The binder covered a mostly helical surface of a carrier domain-containing protein from Micromonosporaceae. This surface brought together the target's N-terminus and first helix, the end of a middle helix, and an acidic stretch near the C-terminus. The binder was an antibody Fv, with heavy and light chain residues marked HC and LC here and numbered sequentially along each chain. Nothing was measured: every structure and outcome below is a computational prediction.

Target sequence: MSDQVMALAVARVWREVLGMHHAGPHDGFFDLGGDSLVATKLVARLRKELGIQVSLLTIFENPTIAELVDELQVLDELESDAHA

Starting design: VH: EVKLHQSGAELVNPGASVKISCKAPGYGFIIRVAEWVKQRPGHGLEWIGEILAASGVSNYNEKFKDKATFTADTSSNTAYMQLSSLTSDDSAVYYCAKGNIRYWGQGTTVTVSS VL: DIELTQSPSSMYASLGERVTITCKASQDISTKLNWFQQKPGKSPKTLIYHASKLADGVPSRFSGSGSGQDYSLIISSLEFEDMGIYYCLQRKSSPRTFGGGTKLELK

Modelled complex:
Amino acid sequence: MSDQVMALAVARVWREVLGMHHAGPHDGFFDLGGDSLVATKLVARLRKELGIQVSLLTIFENPTIAELVDELQVLDELESDAHA
Amino acid sequence: EVKLHQSGAELVNPGASVKISCKAPGYGFIIRVAEWVKQRPGHGLEWIGEILAASGVSNYNEKFKDKATFTADTSSNTAYMQLSSLTSDDSAVYYCAKGNIRYWGQGTTVTVSS
Amino acid sequence: DIELTQSPSSMYASLGERVTITCKASQDISTKLNWFQQKPGKSPKTLIYHASKLADGVPSRFSGSGSGQDYSLIISSLEFEDMGIYYCLQRKSSPRTFGGGTKLELK
């Protein structure tokens, strides 16, 4: 999927899971009050809405929207190889 | 060879609308993201845009944002493109694709009569 | 928009010949490039994705290479069934864009 579709989808889920109206692309998930439990919800939502094999490690290693989108694009490419 | 099945050819009047369907067989071949492409004789291939089926999040080529509307139904593994306010410039073959444009539908010919 | 320039626009080649088709992008596309073959009256068929990955069911005589702005499709030994029009596509930036095509004809 394009960077635009990925960024829009991720940002929406991110804000909903954290219960906030605004988060910048460089704000930290854990700095904004995210924890391991909330990160589990984020993973479940991203798996469902993107159809990508997202893990908790994905979130821990990429704790901003910008970093997460970049990593999810790598995973999107791998998922397209396996099934599409 | 064709894994995406599109709806049949359309002959329509100017100013009308048409809705093209794109269905995958469903045996592990799902439409996660559908993309749409236009081909006219002598004009090559033009990317119309894409839809993330589970959420409906869409991205349109600016050229087509007032022409095309995407929807999807995950329960039927089907994506749709509606073309509105049809003119002779909209007469073309329209393809759906998936997997970052790795798998193509057979195409749907739209002919706008005058 | 990222412009893709294919070269040549058309060519003749003999059976068994090595064929090279190029696609030059107006900016870096980071290997986010697919190659397609289209025969008359048929939908495009994907040959190569991600610049160098061979699609399922595509003969091994097809290969792709390149990085940055410069990409190539190579047919190591041309066969009769390889006649058609070849297109590249960049998927780095929105809108996604296609090259103008290369028509390959048997000599």

## Step 1: HC Phe29→Trp

HC Phe29→Trp, in CDR-H1, was predicted to be neutral relative to the starting design. The phenylalanine had no consistent contact with the target, whereas the larger indole reached target His83. That extra packing brought no clear advantage, and the replacement was not kept.

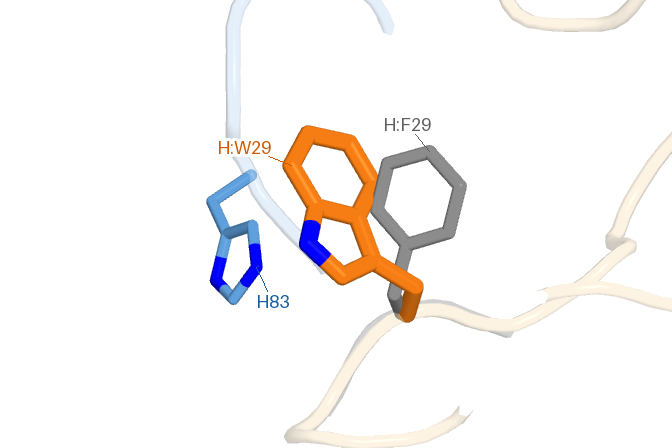
HC Phe29→Trp beside target His83, with the old side chain gray, the new one orange and the target blue. Dashes in these pictures mark polar contacts in a single prediction; the discussion ignores those that don't recur across predictions.

## Step 2: HC Gly99→Ser

The prediction for HC Gly99→Ser, in CDR-H3, was neutral. Serine only grazed target Ser80, as glycine had. HC Arg32 lost its hydrogen bond to that same target residue at no apparent net cost. The starting design remained the best design so far.

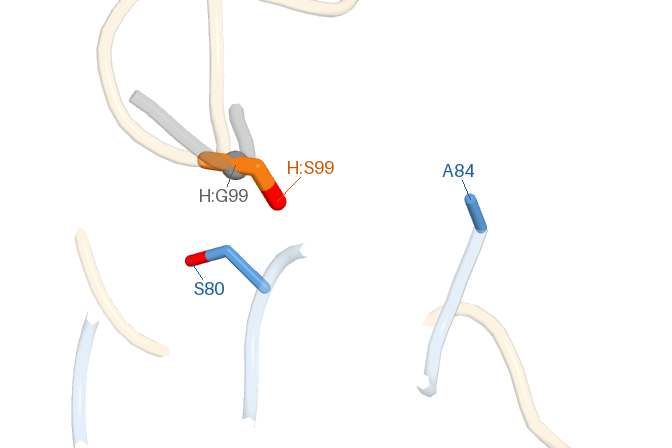
HC Gly99→Ser with target Ser80 and Ala84.

## Step 3: HC Arg32→Phe and HC Tyr103→His

Together, HC Arg32→Phe and HC Tyr103→His were predicted to be strongly deleterious. The CDR-H1 arginine had packed against target Leu50 and Gly51, formed a salt bridge with Asp76, and hydrogen-bonded to Ser80 and the Leu50 backbone. The CDR-H3 tyrosine had rested on target Ala84. The variant could not be placed reliably and was dropped. Phenylalanine's inability to make those polar bonds is a plausible cause, though neither replacement was isolated.

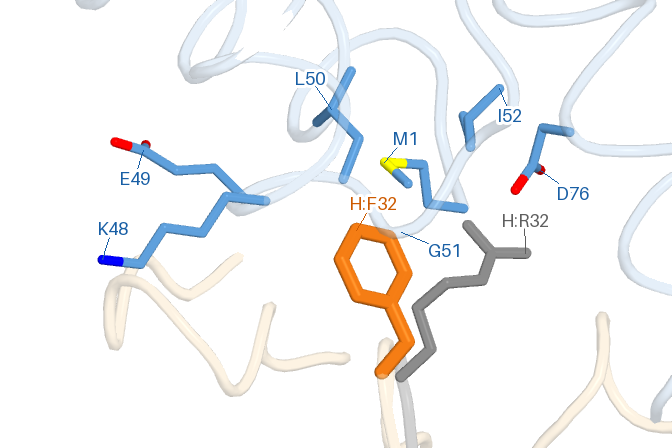
HC Arg32→Phe, overlaid on the earlier design's pose, near target Leu50, Gly51 and Asp76.

## Step 4: HC Asn100→Ser and LC Lys32→Phe

Pairing HC Asn100→Ser with LC Lys32→Phe was predicted to be deleterious. In CDR-H3, the asparagine had hydrogen-bonded to target Ser80 and the Met1 backbone, while the shorter serine merely brushed Met1, Glu77 and Ser80. HC Arg32 also lost its bond to target Ser80. Neither side chain at the CDR-L1 position engaged the target steadily, so the lost hydrogen bonds offered the more visible explanation. Both replacements were discarded.

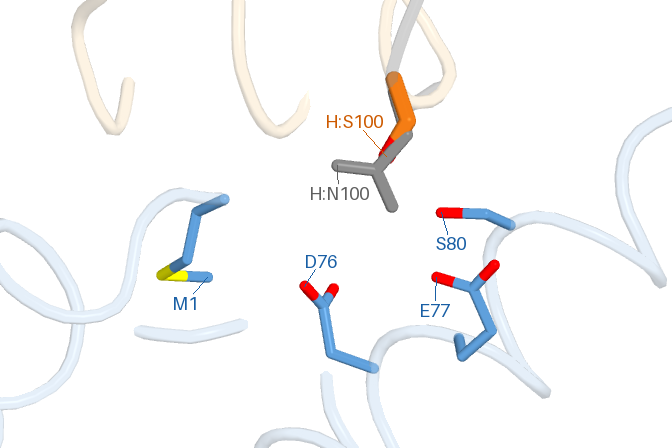
HC Asn100→Ser among target Met1, Asp76, Glu77 and Ser80.

## Step 5: HC Phe29→Trp and HC Ser58→Thr

HC Phe29→Trp returned alongside HC Ser58→Thr, and the pair was predicted to be beneficial. Tryptophan again lay against target His83, and the CDR-H2 threonine, like serine, hardly touched target Val5. HC Asn59 shifted its packing from target Gln4 to Val5, and HC Arg32 lost its bond to target Ser80. Since tryptophan alone had been neutral, the gain presumably required threonine, whose branched side chain may have adjusted the loop. Both were carried forward.

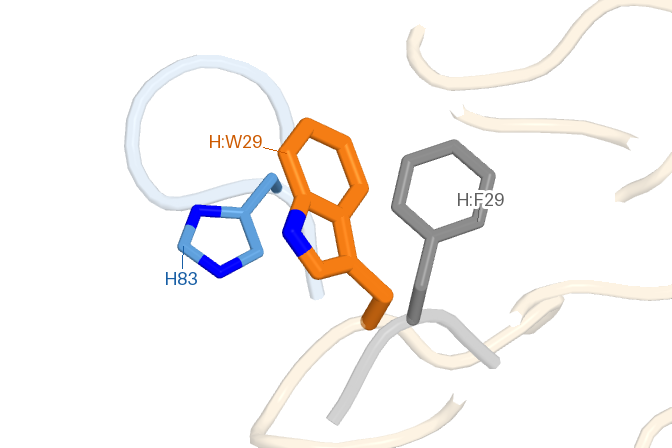
HC Phe29→Trp next to target His83.

## Step 6: HC Gly99→Leu and HC Asn100→Lys

A strongly deleterious effect was predicted for HC Gly99→Leu with HC Asn100→Lys. Leucine packed against target Ser80. Lysine formed salt bridges with target Asp76 and Glu77, replacing asparagine's hydrogen bonds to Asp76, Ser80 and the Met1 backbone. Contacts shifted elsewhere too, including lost packing between HC Glu50 and target Ser2. The added bulk in CDR-H3 may have outweighed the matching charges, and the pair was set aside.

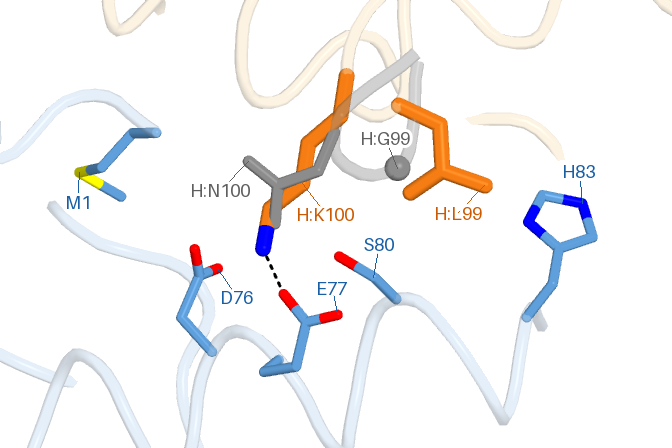
HC Gly99→Leu and HC Asn100→Lys with target Met1, Asp76, Glu77 and Ser80.

## Step 7: HC Val57→Ala and HC Gly99→Thr

HC Val57→Ala plus HC Gly99→Thr was predicted to be highly deleterious. The CDR-H2 valine had covered target Val5, Leu8 and Ala9, a nonpolar patch on the first helix, but alanine scarcely reached Val5. Threonine pressed against target Ser80, and LC His50 gained packing and a hydrogen bond with target Glu77. Lost hydrophobic burial, crowding in CDR-H3 or both could account for the result. Neither replacement was retained.

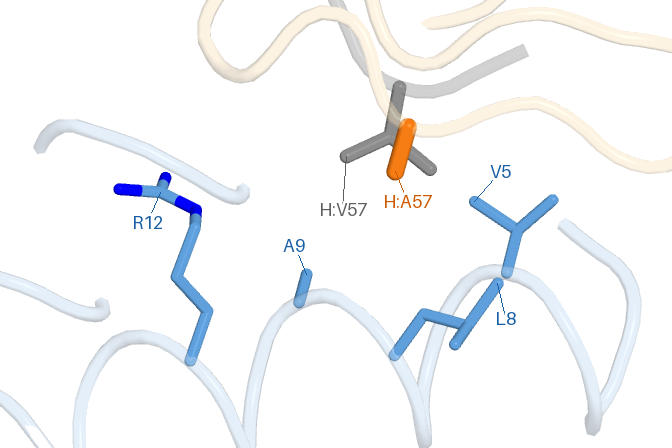
HC Val57→Ala facing target Val5, Leu8, Ala9 and Arg12.

## Step 8: HC Arg32→Asn and HC Lys98→Asn

The combination of HC Arg32→Asn and HC Lys98→Asn was predicted to be strongly deleterious. Arginine had linked target Leu50 and Gly51 with Asp76, while the CDR-H3 lysine had hydrogen-bonded to the target His83 backbone. No trustworthy complex emerged, and the variant was dropped. Shortening two positive side chains and removing their charge probably suited this acidic region poorly.

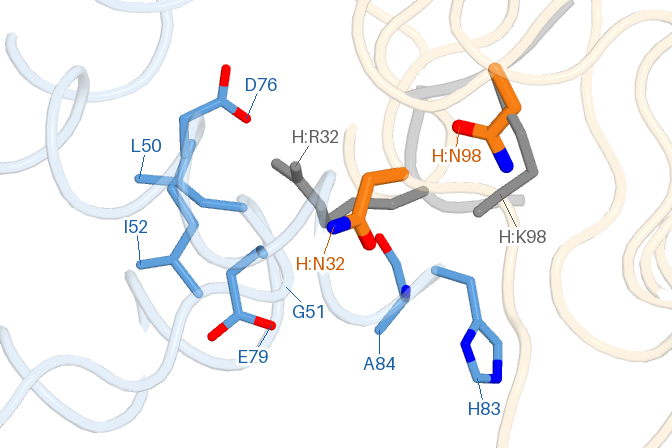
HC Arg32→Asn and HC Lys98→Asn, overlaid on the earlier design's pose, with target Leu50, Asp76 and His83.

## Step 9: HC Leu52→Phe

On its own, HC Leu52→Phe was predicted to be severely deleterious. This CDR-H2 leucine had nestled among target Met1, Val5 and Leu50, where the N-terminus met the middle helix. With phenylalanine the binding arrangement was uncertain. The ring is also hydrophobic, so its size or rigid shape was the likely problem, and leucine stayed.

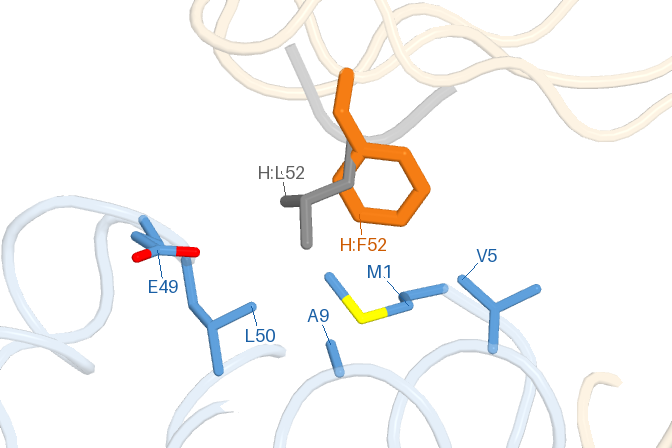
HC Leu52→Phe among target Met1, Val5 and Leu50.

## Step 10: LC Arg91→Val

LC Arg91→Val, in CDR-L3, was predicted to be deleterious and was not adopted. Arginine had formed a salt bridge with target Glu77, whereas valine made no lasting contact. LC Tyr49 also came off target Asp81, while LC Arg96 gained packing on target Ser2. The lost bridge may have contributed, but so may a poor fit of the short, branched valine within the loop.

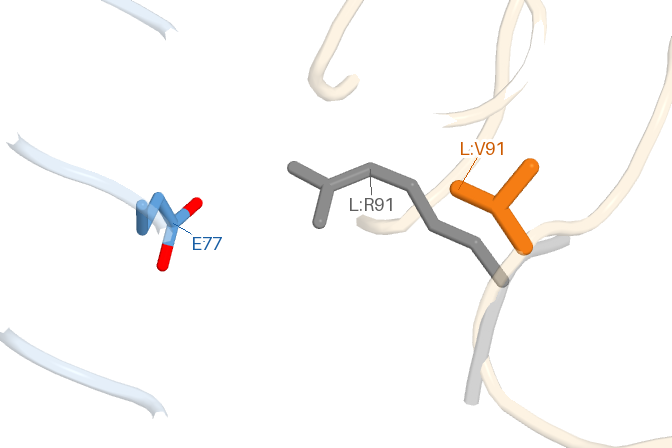
LC Arg91→Val opposite target Glu77.

## Step 11: LC His50→Lys

For LC His50→Lys, in CDR-L2, the predicted effect was beneficial. Histidine had only skimmed target Glu77, but lysine packed along it and formed a salt bridge with Asp81. HC Arg32 added contacts with target Glu79, Ser80 and the Asp76 backbone, although target Asp81 lost its bridge to HC Arg102 and its packing with LC Tyr49. A longer, reliably positive side chain seemed to suit the acidic helix, and this became the best design so far.

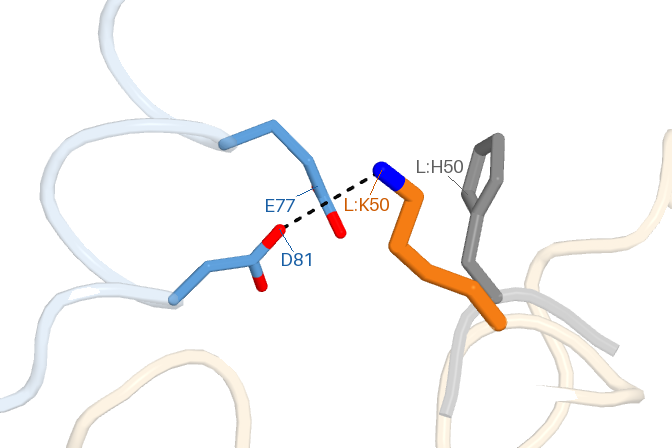
LC His50→Lys with target Glu77 and Asp81.

## Step 12: HC Arg32→Gln

The single replacement HC Arg32→Gln was predicted to be strongly deleterious. Glutamine preserved the packing and backbone hydrogen bond at target Leu50, but offered Asp76 a neutral hydrogen bond in place of a salt bridge. Contacts with target Gly51, Glu79 and Ser80 disappeared, and HC Leu52 no longer packed against target Met1. This suggested that arginine's charge and reach mattered, and it was retained.

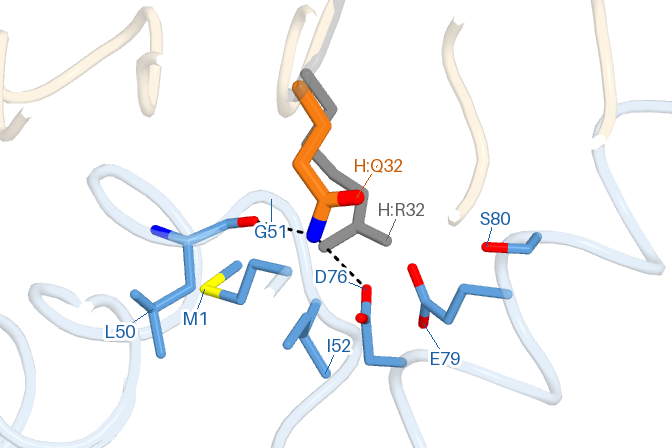
HC Arg32→Gln near target Leu50, Gly51, Asp76, Glu79 and Ser80.

## Step 13: HC Asn59→Leu and LC Arg91→His

Made together, HC Asn59→Leu and LC Arg91→His were predicted to be beneficial. The CDR-H2 leucine kept asparagine's packing against target Gln4 and Val5 but gave up its hydrogen bond to Ser2. Histidine lost arginine's bridge to target Glu77 and found no steady partner. These contacts did not explain the gain. Leucine may have buried target Val5 better, or histidine may have fitted its loop well, but their contributions were not separated. Both were carried forward.

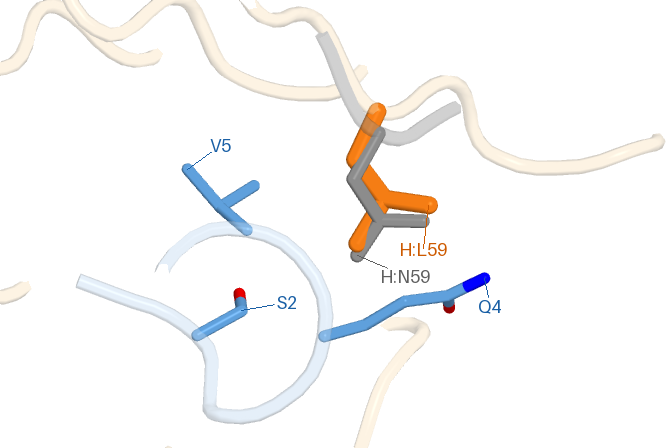
HC Asn59→Leu beside target Ser2, Gln4 and Val5.

## Step 14: HC Leu59→Tyr and HC Arg102→Ser

HC Leu59→Tyr with HC Arg102→Ser was predicted to be highly deleterious. Leucine had lain against target Gln4 and Val5, and the CDR-H3 arginine had hydrogen-bonded to the target Asp81 backbone. The variant's placement was too uncertain to read new contacts, and it was discarded. Either a bulky ring at the first helix or lost charge near the acidic one could have been responsible.

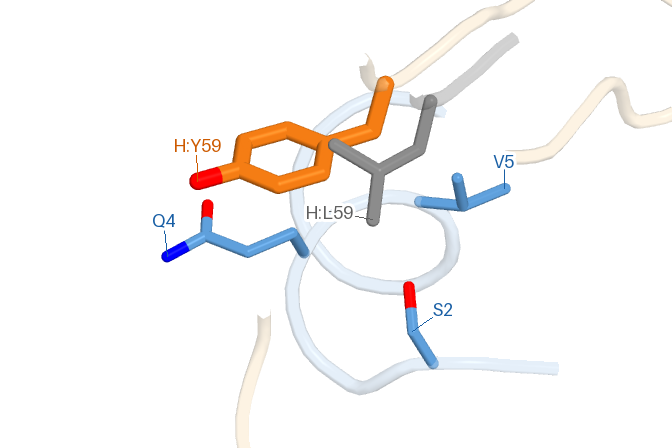
HC Leu59→Tyr with target Ser2, Gln4 and Val5.

## Step 15: HC Gly99→Leu

Tested alone, HC Gly99→Leu was predicted to be strongly deleterious. Leucine packed against target Ser80, which glycine had barely met, while HC Arg32 lost its hydrogen bonds to target Ser80 and the Asp76 backbone. Given that serine had been tolerated, there was probably room here only for a very small residue. Glycine was kept.

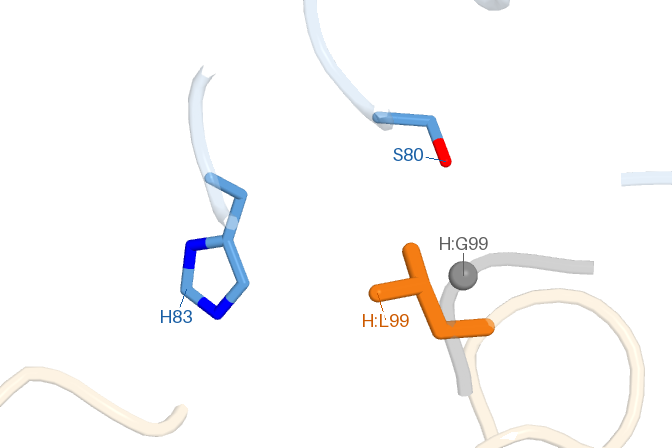
HC Gly99→Leu near target Ser80 and His83.

## Step 16: HC Leu52→Lys

The prediction for HC Leu52→Lys was severely deleterious. Leucine had contacted target Met1, Val5 and Leu50, and with lysine no dependable pose was found. Burying a charge among those nonpolar side chains was probably costly. The best design so far was unchanged.

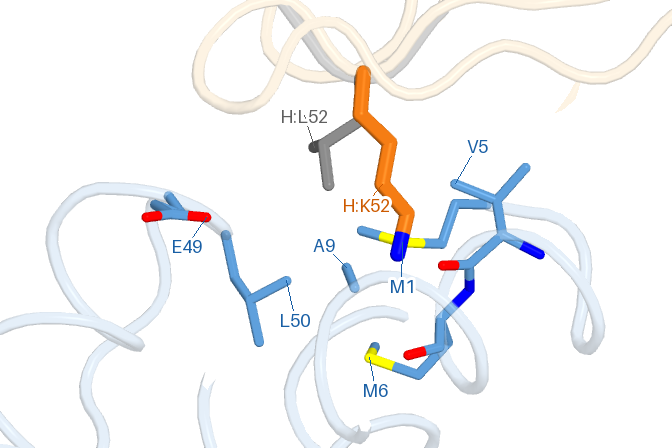
HC Leu52→Lys, overlaid on the earlier design's pose, among target Met1, Val5 and Leu50.

## Step 17: HC Gly28→Val and HC Ser55→Val

HC Gly28→Val and HC Ser55→Val were jointly predicted to be strongly deleterious. The CDR-H1 position, previously without steady contact, gained a backbone hydrogen bond to target His83. The CDR-H2 position still packed against target Glu49 but lost its backbone hydrogen bond to Arg12. HC Arg32 also lost its bonds to target Ser80 and the Asp76 backbone, and HC Val57 left target Ala9. One or both valines may have distorted the loops, and neither was kept.

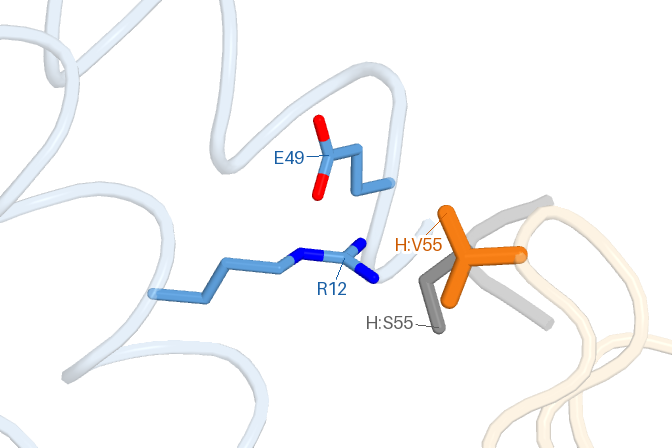
HC Ser55→Val with target Arg12 and Glu49.

## Step 18: HC Glu50→Pro and HC Asn100→Met

A large deleterious effect was predicted for HC Glu50→Pro with HC Asn100→Met. The CDR-H2 glutamate had hydrogen-bonded to the side chain and backbone of target Ser2 and packed against Ser2 and Val5. Asparagine had bonded to the target Met1 backbone. The variant gave no reliable complex and was dropped, perhaps because it lost this polar hold on the N-terminus or because proline disturbed the binder's backbone.

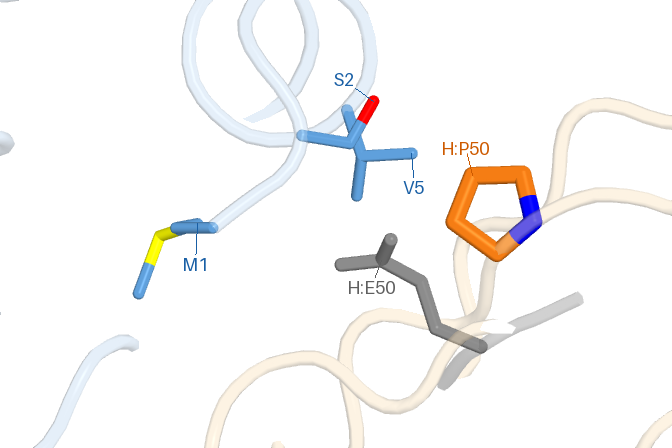
HC Glu50→Pro beside target Met1, Ser2 and Val5.

## The resulting design

The best design overall came from step 13 and carried HC Phe29→Trp, HC Ser58→Thr, HC Asn59→Leu, LC His50→Lys and LC Arg91→His. Together these were predicted to be strongly beneficial relative to the start, and the interface was modelled with confidence.

Final design: VH: EVKLHQSGAELVNPGASVKISCKAPGYGWIIRVAEWVKQRPGHGLEWIGEILAASGVTLYNEKFKDKATFTADTSSNTAYMQLSSLTSDDSAVYYCAKGNIRYWGQGTTVTVSS VL: DIELTQSPSSMYASLGERVTITCKASQDISTKLNWFQQKPGKSPKTLIYKASKLADGVPSRFSGSGSGQDYSLIISSLEFEDMGIYYCLQHKSSPRTFGGGTKLELK

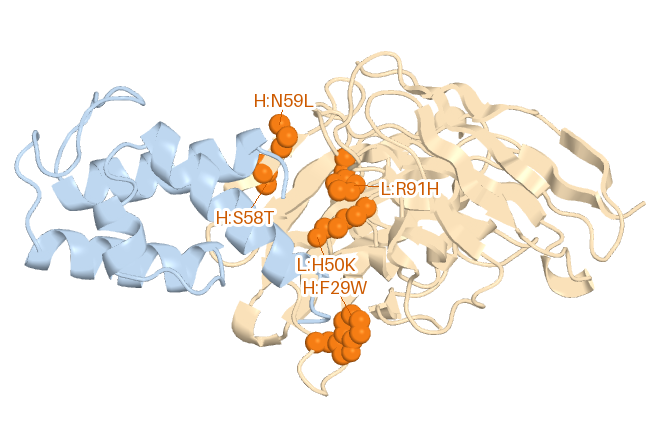
The whole final complex, with the target pale blue, the binder pale orange and side chains that differ from the start as orange spheres.

On the target's acidic C-terminal helix, the predictions favored long, positive side chains in particular places. Arginine at HC 32 spanned target Leu50, Asp76 and Ser80, and lysine at LC 50 ended up pairing with target Glu77 and Asp81. Salt bridges alone were an unreliable guide, since one deleterious pair added them and one beneficial pair removed one.

Along the target's first helix, the favored design used medium-sized aliphatic residues: leucine at HC 52, valine at HC 57 and leucine at HC 59, with HC Glu50 and HC Asn100 hydrogen-bonding to the target's N-terminus. Of these, only HC 52 was tested alone. HC Trp29 with HC Thr58, and HC Leu59 with LC His91, were favored as pairs.

The predictions argued against an aromatic ring or a positive charge at HC 52, a neutral side chain at HC 32, valine at LC 91, and bulk at HC 99, where only glycine or serine appeared to fit beside target Ser80.